Designing a nanobody against an ATP synthase epsilon subunit

An exposed protein strand poses a double chemical problem: its backbone needs hydrogen-bond partners, while its side chains may need quite different company. On this target, the F0F1 ATP synthase epsilon subunit from the Parcubacteria group, the site mixed acidic and hydrophobic residues. All structures and changes in binding described here were computed, and none was measured.

Target sequence: MNLLQLTVSRVDAPVFDGEVVSVHVPGVAGDMEIMANHEALISPLKAGVIRVDLENGETNRYDIESGTLEISNNHATILI

Starting nanobody, numbered sequentially rather than by an antibody scheme: QVQLAESGGGLVQPGGSLRLSCSASGGWDRIESMGWYRQAPGKQRELVASISMGESADTNYADSVKGRFTISRDNVEKRVYLEMNNLKPEDTAVYYCNAKVRGISYWGQGTQVTVSS

Folding the sequences together gives this model.
């Protein structure tokens, strides 16, 4: 199973950093689910919930008001 | 980035028909499959039908809709359709278009289908 490198941070503080199975984000143009070996993309995020699916079957959830998703080279960065 | 827009939802009587349309922009040639999901209040989103975007248009349907719903695609207009016949009250839900590109699943905003008894 290929894992995605995910970083979620606020301007001045980390929120999450690690390998994940997938991340679900509330994109302005619609919800998106990101997995490993993805195409590159930058997308604005709206208010909603980021859901992080971990390899052990657990999920982490983060409520956000806005943010930006940037993904490339098997690394997703979310700034909230 | 792929953007999806649904249309064709509405209010219909039991036994009626609707045709949903989903237009895809920003990446049609990269889409590996498209499909329709639905979510009724208080329930999880579930797959209704999917279609592969390669030369072979392989389809898959939820058991609850087999024989009543047909998914199809139009590569020229860059659209996917869901023809819904013999609609039942349990088909009432928000219907979402979905497109899968390498490593990313994109969702539309949804279109309401209401089948009133």
């Amino acid at each position: 199973m290929n894992l995605l490198q995910l970083t979620v941070s606020r301007v001045d503080a980390p929120v999450f950093d690690g390998e994940v199975v997938s991340v679900h984000v509330p994109g302005v143009a619609g919800d998106m689910e990101i997995m490993a070996n993805h195409e590159a993309l930058i997308s604005p995020l709206k208010a909603g919930v980021i859901r992080v699916d971990l390899e052990n079957g657990e999920t982490n959830r983060y409520d956000i008001e806005s943010g930006t998703l940037e993904i490339s080279n098997n690394h997703a960065t979310i700034l909230i | 980035q792929v953007q999806l827009a649904e249309s064709g939802g509405g209010l219909v009587q039991p036994g009626g028909s609707l045709r949903l349309s989903c237009s895809a922009s920003g990446g049609w040639d990269r889409i590996e499959s498209m499909g329709w999901y639905r979510q009724a209040p208080g329930k999880q989103r579930e797959l209704v039908a999917s279609i592969s975007m390669g030369e072979s248009a392989d389809t898959n349907y939820a058991d609850s809709v087999k024989g009543r719903f047909t998914i199809s695609r139009d590569n020229v207009e860059k659209r996917v359709y869901l023809e819904m016949n013999n609609l039942k009250p349990e088909d009432t839900a928000v219907y979402y278009c979905n497109a899968k590109v390498r490593g990313i699943s994109y969702w539309g905003q949804g279109t309401q289908v209401t089948v009133s008894s």

The binder's CDR3 loop and the adjoining W107 ran along target residues 31 to 39, making backbone hydrogen bonds to D31, E33, M35 and E39. From CDR1, the binder's R30 formed a salt bridge with target E39. Each design was compared with its parent sequence, the best found up to then.

The first design was R102S+I104R, in CDR3. R102 had hydrogen-bonded to the backbone of target N37, H38 and E39, while I104 rested against I34, H38, E39, L41 and I71. Given these mutations, the binder was predicted to bind far worse, and no reliable pose emerged. Putting a charge among hydrophobic residues was a plausible cause, though the two mutations were not separated.

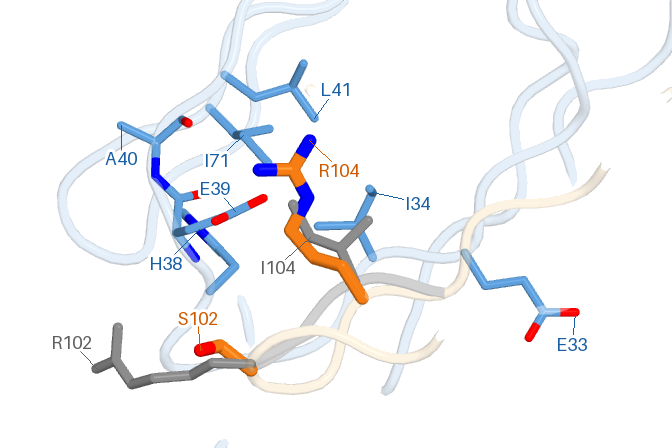
R102S+I104R overlaid on the parent pose near target I34, E39, L41 and I71, with old side chains gray, new ones orange and target residues blue. Throughout, dashed lines are the polar contacts of just the one model drawn; some don't hold up in repeat predictions, and the text doesn't count them.

G103S added a side chain to a glycine whose backbone bonded to that of target M35. It appeared to impair predicted binding severely, leaving no dependable placement. The close approach of the two backbones may have left no room for serine.

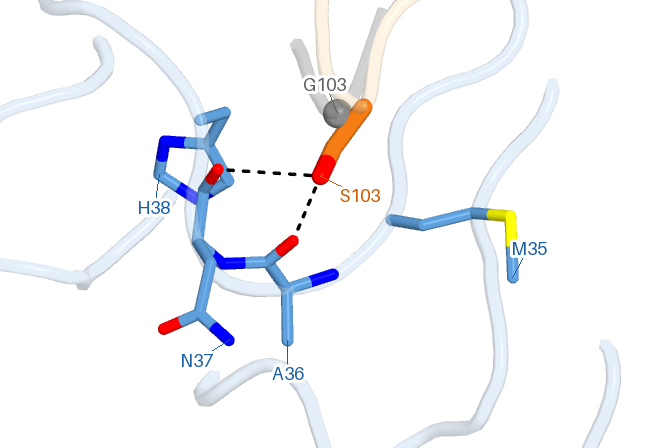
G103S beside target M35, A36, N37 and H38.

Y106F removed the hydroxyl from a CDR3 tyrosine that touched target M32 and hydrogen-bonded to E39. According to the prediction, this variant bound better, and it became the parent sequence. The ring gave up the hydrogen bond but now lay against both M32 and L41, suggesting that hydrophobic contact was worth more here.

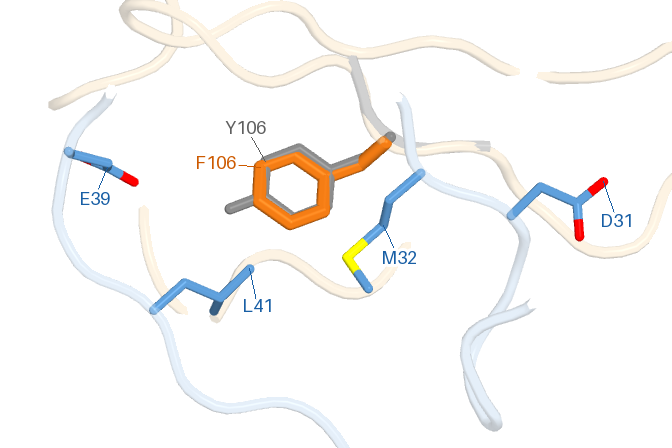
Y106F with target D31, M32, E39 and L41.

Next came A57G+S105N. A57, in CDR2, had no persistent target contact, while S105 paired backbones with target E33. Predicted affinity rose, and both mutations were carried forward. G57 made no lasting contact either, and binder I104 lost touch with target H38, but N105 added a second hydrogen bond to E33. That bond offered a likely explanation, although neither mutation was tried alone.

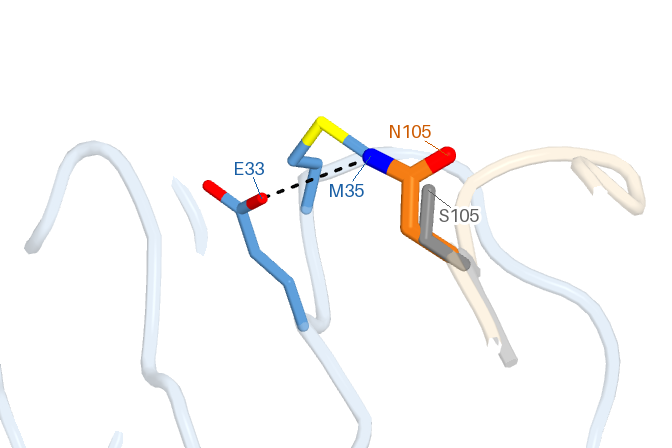
S105N near target E33 and M35.

R30S+G103A altered the arginine paired with target E39 and the glycine bonded to M35. With both mutations, computed binding went down sharply, and the model could not settle on a complex. Losing the salt bridge, crowding the backbone, or both could have been responsible.

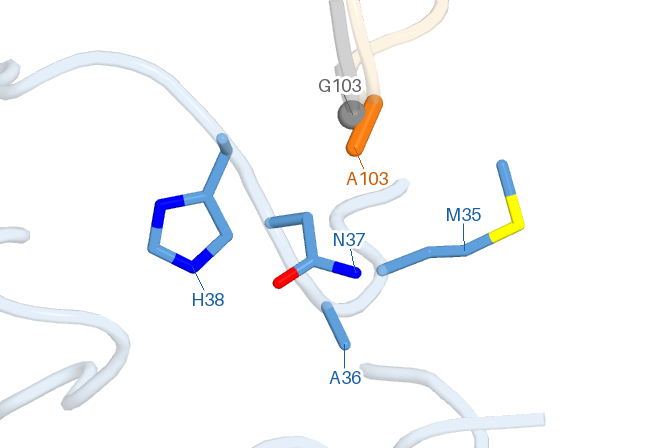
G103A beside target M35, A36, N37 and H38.

R102I replaced the arginine that lay against target E39 and bonded to the backbone of residues 37 to 39. The resulting binder was expected to bind worse than the parent sequence. Isoleucine kept only the backbone bond to E39, while binder I104 regained target H38. The branched side chain may have fitted this polar loop poorly.

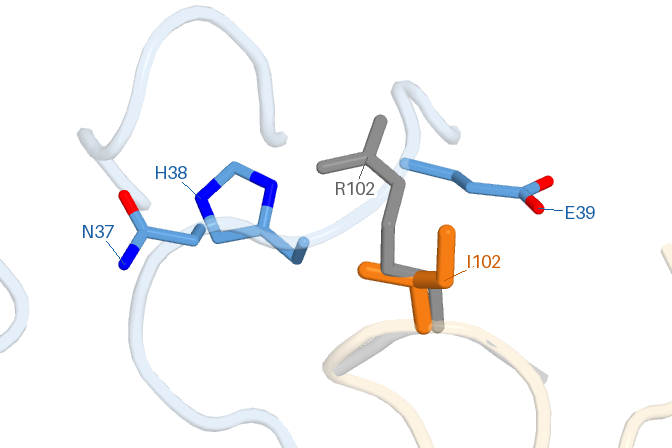
R102I with target N37, H38 and E39.

G103A+N105L changed the binder residues bonded to target M35 and E33, respectively. The pair appeared to weaken modelled binding greatly, and no convincing pose was found. Alanine may have crowded the target, and leucine has no side-chain hydrogen bond to offer E33, but their separate costs were unknown.

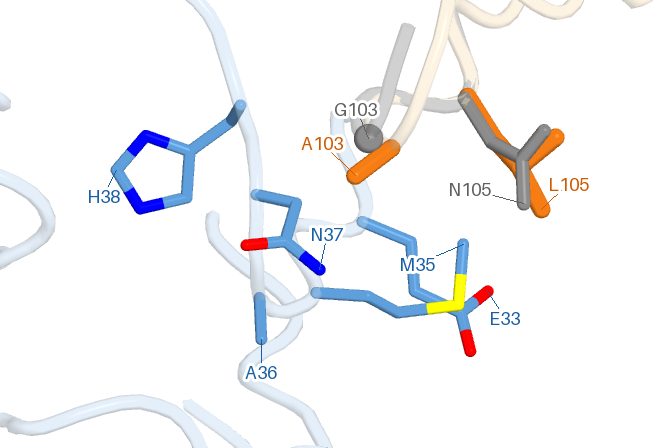
G103A+N105L alongside target E33, M35 and H38.

I104N put an amide in place of the isoleucine nestled against target I34, L41 and I71. The prediction had this variant binding far worse. The nanobody adopted a different pose, with N104 touching target F16 and G18 and bonding to the backbone of E19. A polar group was presumably a poor match for the hydrophobic patch, which pointed to I104 as an anchor.

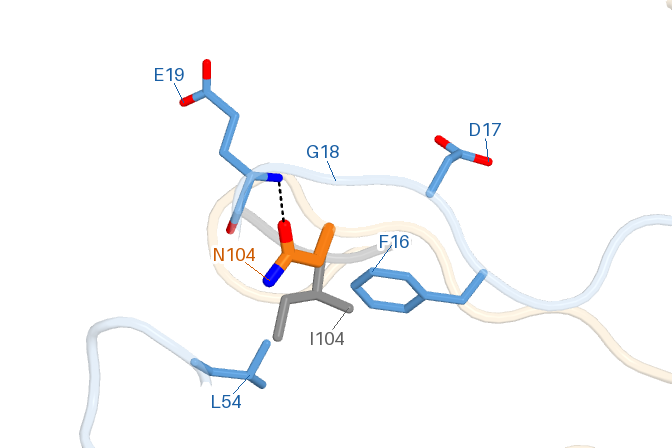
I104N near target F16, G18 and E19, with the parent overlaid on the variant's pose.

R30D reversed the charge of the binder residue that formed a salt bridge with target E39. Predicted affinity fell steeply. Aspartate made no sustained contact with the target, as might be expected when an attractive pair is replaced by two negative charges.

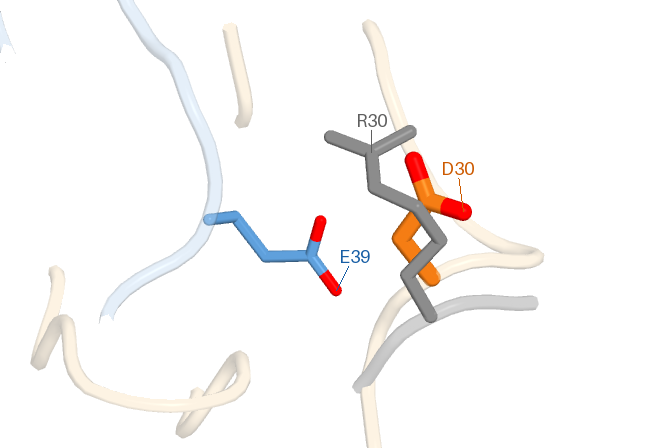
R30D and target E39.

V101H exchanged a CDR3 valine touching target E39 for a larger ring. With this mutation, computed binding dropped a long way. Histidine still touched E39, while binder R102 traded its bonds to the backbone of target N37 and H38 for a salt bridge with E39. The ring may have crowded its neighbors, but the contacts did not account for so large a loss.

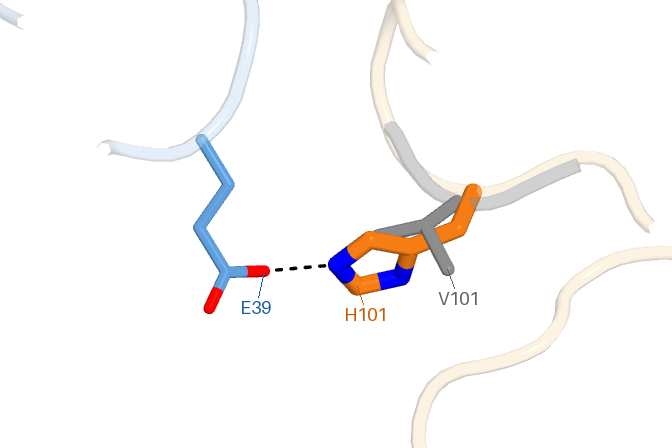
V101H and target E39.

F106L replaced the binder's aromatic ring over target M32 and L41 with a smaller hydrophobic group. This binder was predicted to bind much more weakly, and it had no trustworthy pose. Hydrophobicity alone seemed insufficient, perhaps because leucine lacks the broad, flat face shared by tyrosine and phenylalanine.

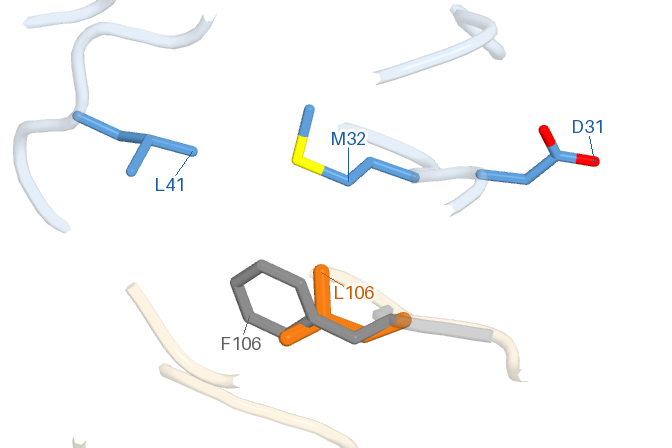
F106L overlaid on the parent pose near target D31, M32 and L41.

R102P put proline in place of the arginine contacting target N37, H38 and E39. It appeared to have little effect on predicted binding, and the parent sequence was retained. Proline lost the bonds to N37 and H38, and binder F106 slipped off target L41. Unlike isoleucine, however, proline kept both the backbone bond and the packing with E39. Fit against E39 thus seemed to matter more than arginine's extra bonds, and proline's rigidity may also have compensated.

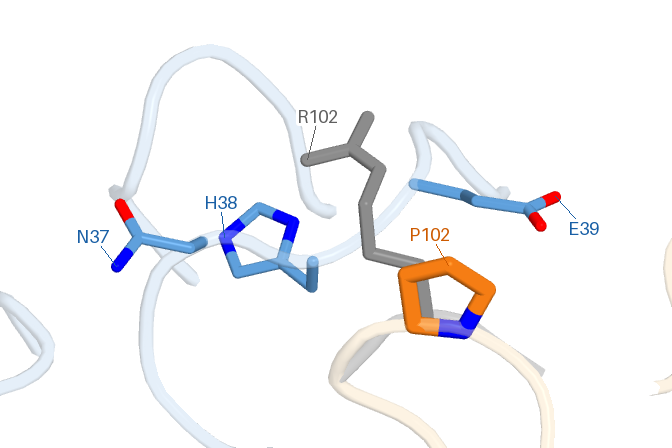
R102P with target N37, H38 and E39.

R30F+N105Y placed aromatic rings at the binder positions that made the salt bridge to target E39 and the hydrogen bonds to E33. According to the prediction, this variant bound far worse, with no credible complex. Lost polar contacts or added bulk at either position could have explained it.

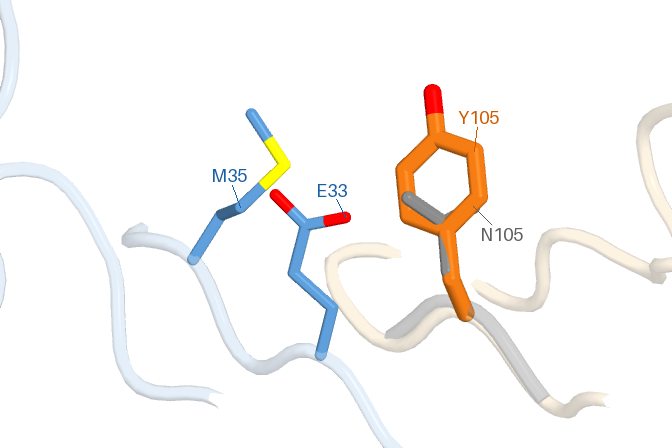
N105Y near target E33 and M35.

G103Y introduced a large ring where the binder's backbone met target M35. Modelled affinity plunged, and the nanobody could not be placed with confidence. This agreed with the serine result, suggesting that the position lacked room for a side chain or needed a backbone shape that favors glycine.

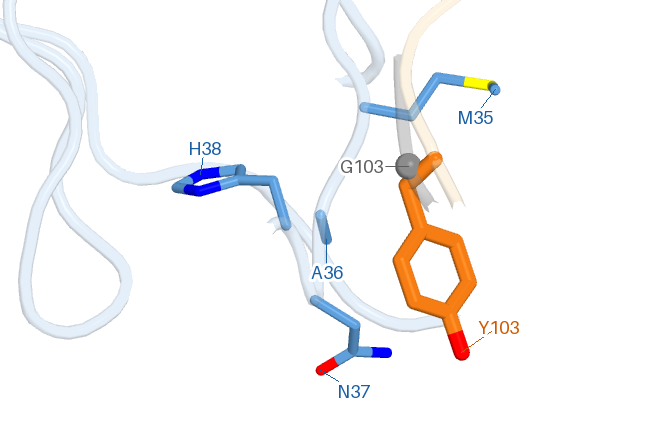
G103Y beside target M35, A36, N37 and H38.

R102K+G103T changed the adjacent binder residues bonded to target residues 37 to 39 and to M35. With these mutations, predicted binding went far down, and no well-defined pose remained. Lysine preserved the charge, and every other design lacking G103 had also fared badly, so threonine was the likelier cause, though it was not tested alone.

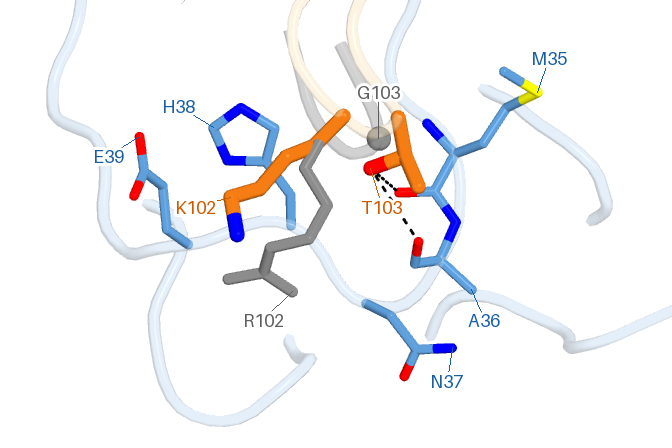
R102K+G103T alongside target M35, N37, H38 and E39.

V101T swapped one methyl for a hydroxyl on the valine touching target E39. This binder was expected to bind better, and it became the parent sequence. Threonine kept the packing and added a hydrogen bond to E39, which binder I104 now touched as well. Unlike histidine, it preserved valine's shape, which probably let it serve the carboxylate without disturbing its neighbors.

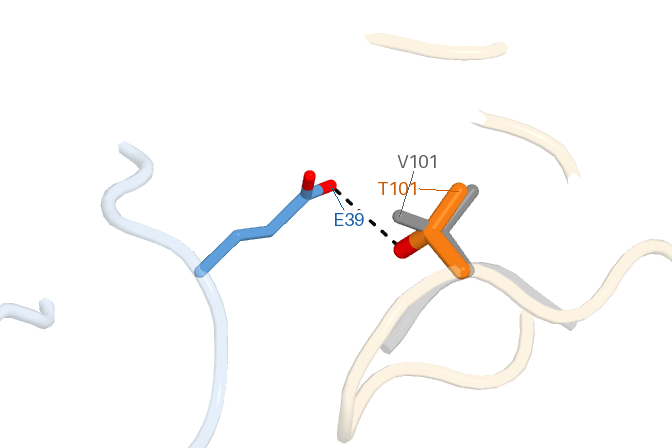
V101T and target E39.

The best design overall carried A57G+V101T+S105N+Y106F. It was predicted to bind far better than the starting nanobody, with moderate confidence in the modelled interface.

Final sequence: QVQLAESGGGLVQPGGSLRLSCSASGGWDRIESMGWYRQAPGKQRELVASISMGESGDTNYADSVKGRFTISRDNVEKRVYLEMNNLKPEDTAVYYCNAKTRGINFWGQGTQVTVSS

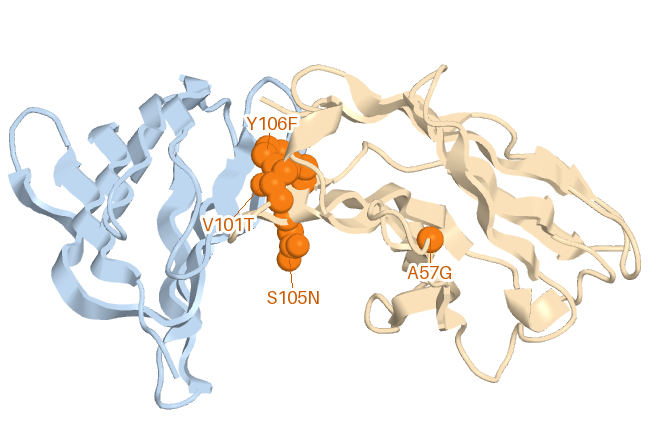
The final complex, with the target pale blue, the binder pale orange and the side chains that differ from the start as orange spheres.

For this target, the predictions favored a binder whose positions 102, 103, 105 and 107 paired backbones with target E39, M35, E33 and D31, with glycine at 103. They favored hydrophobic cover from isoleucine at 104, over target I34, L41 and I71, and from phenylalanine at 106, over M32 and L41. Target E39 was best served by the binder's positively charged R30 and a compact hydrogen-bond donor, T101. Asparagine at binder position 105 seemed to suit target E33, though that gain was shared with A57G, and position 102 accepted arginine or proline.

The predictions argued against any side chain at binder position 103, a polar one at 104, a negative charge at 30, histidine at 101, isoleucine at 102 and leucine at 106. Overall, they favored small chemical adjustments that preserved the backbone pairing.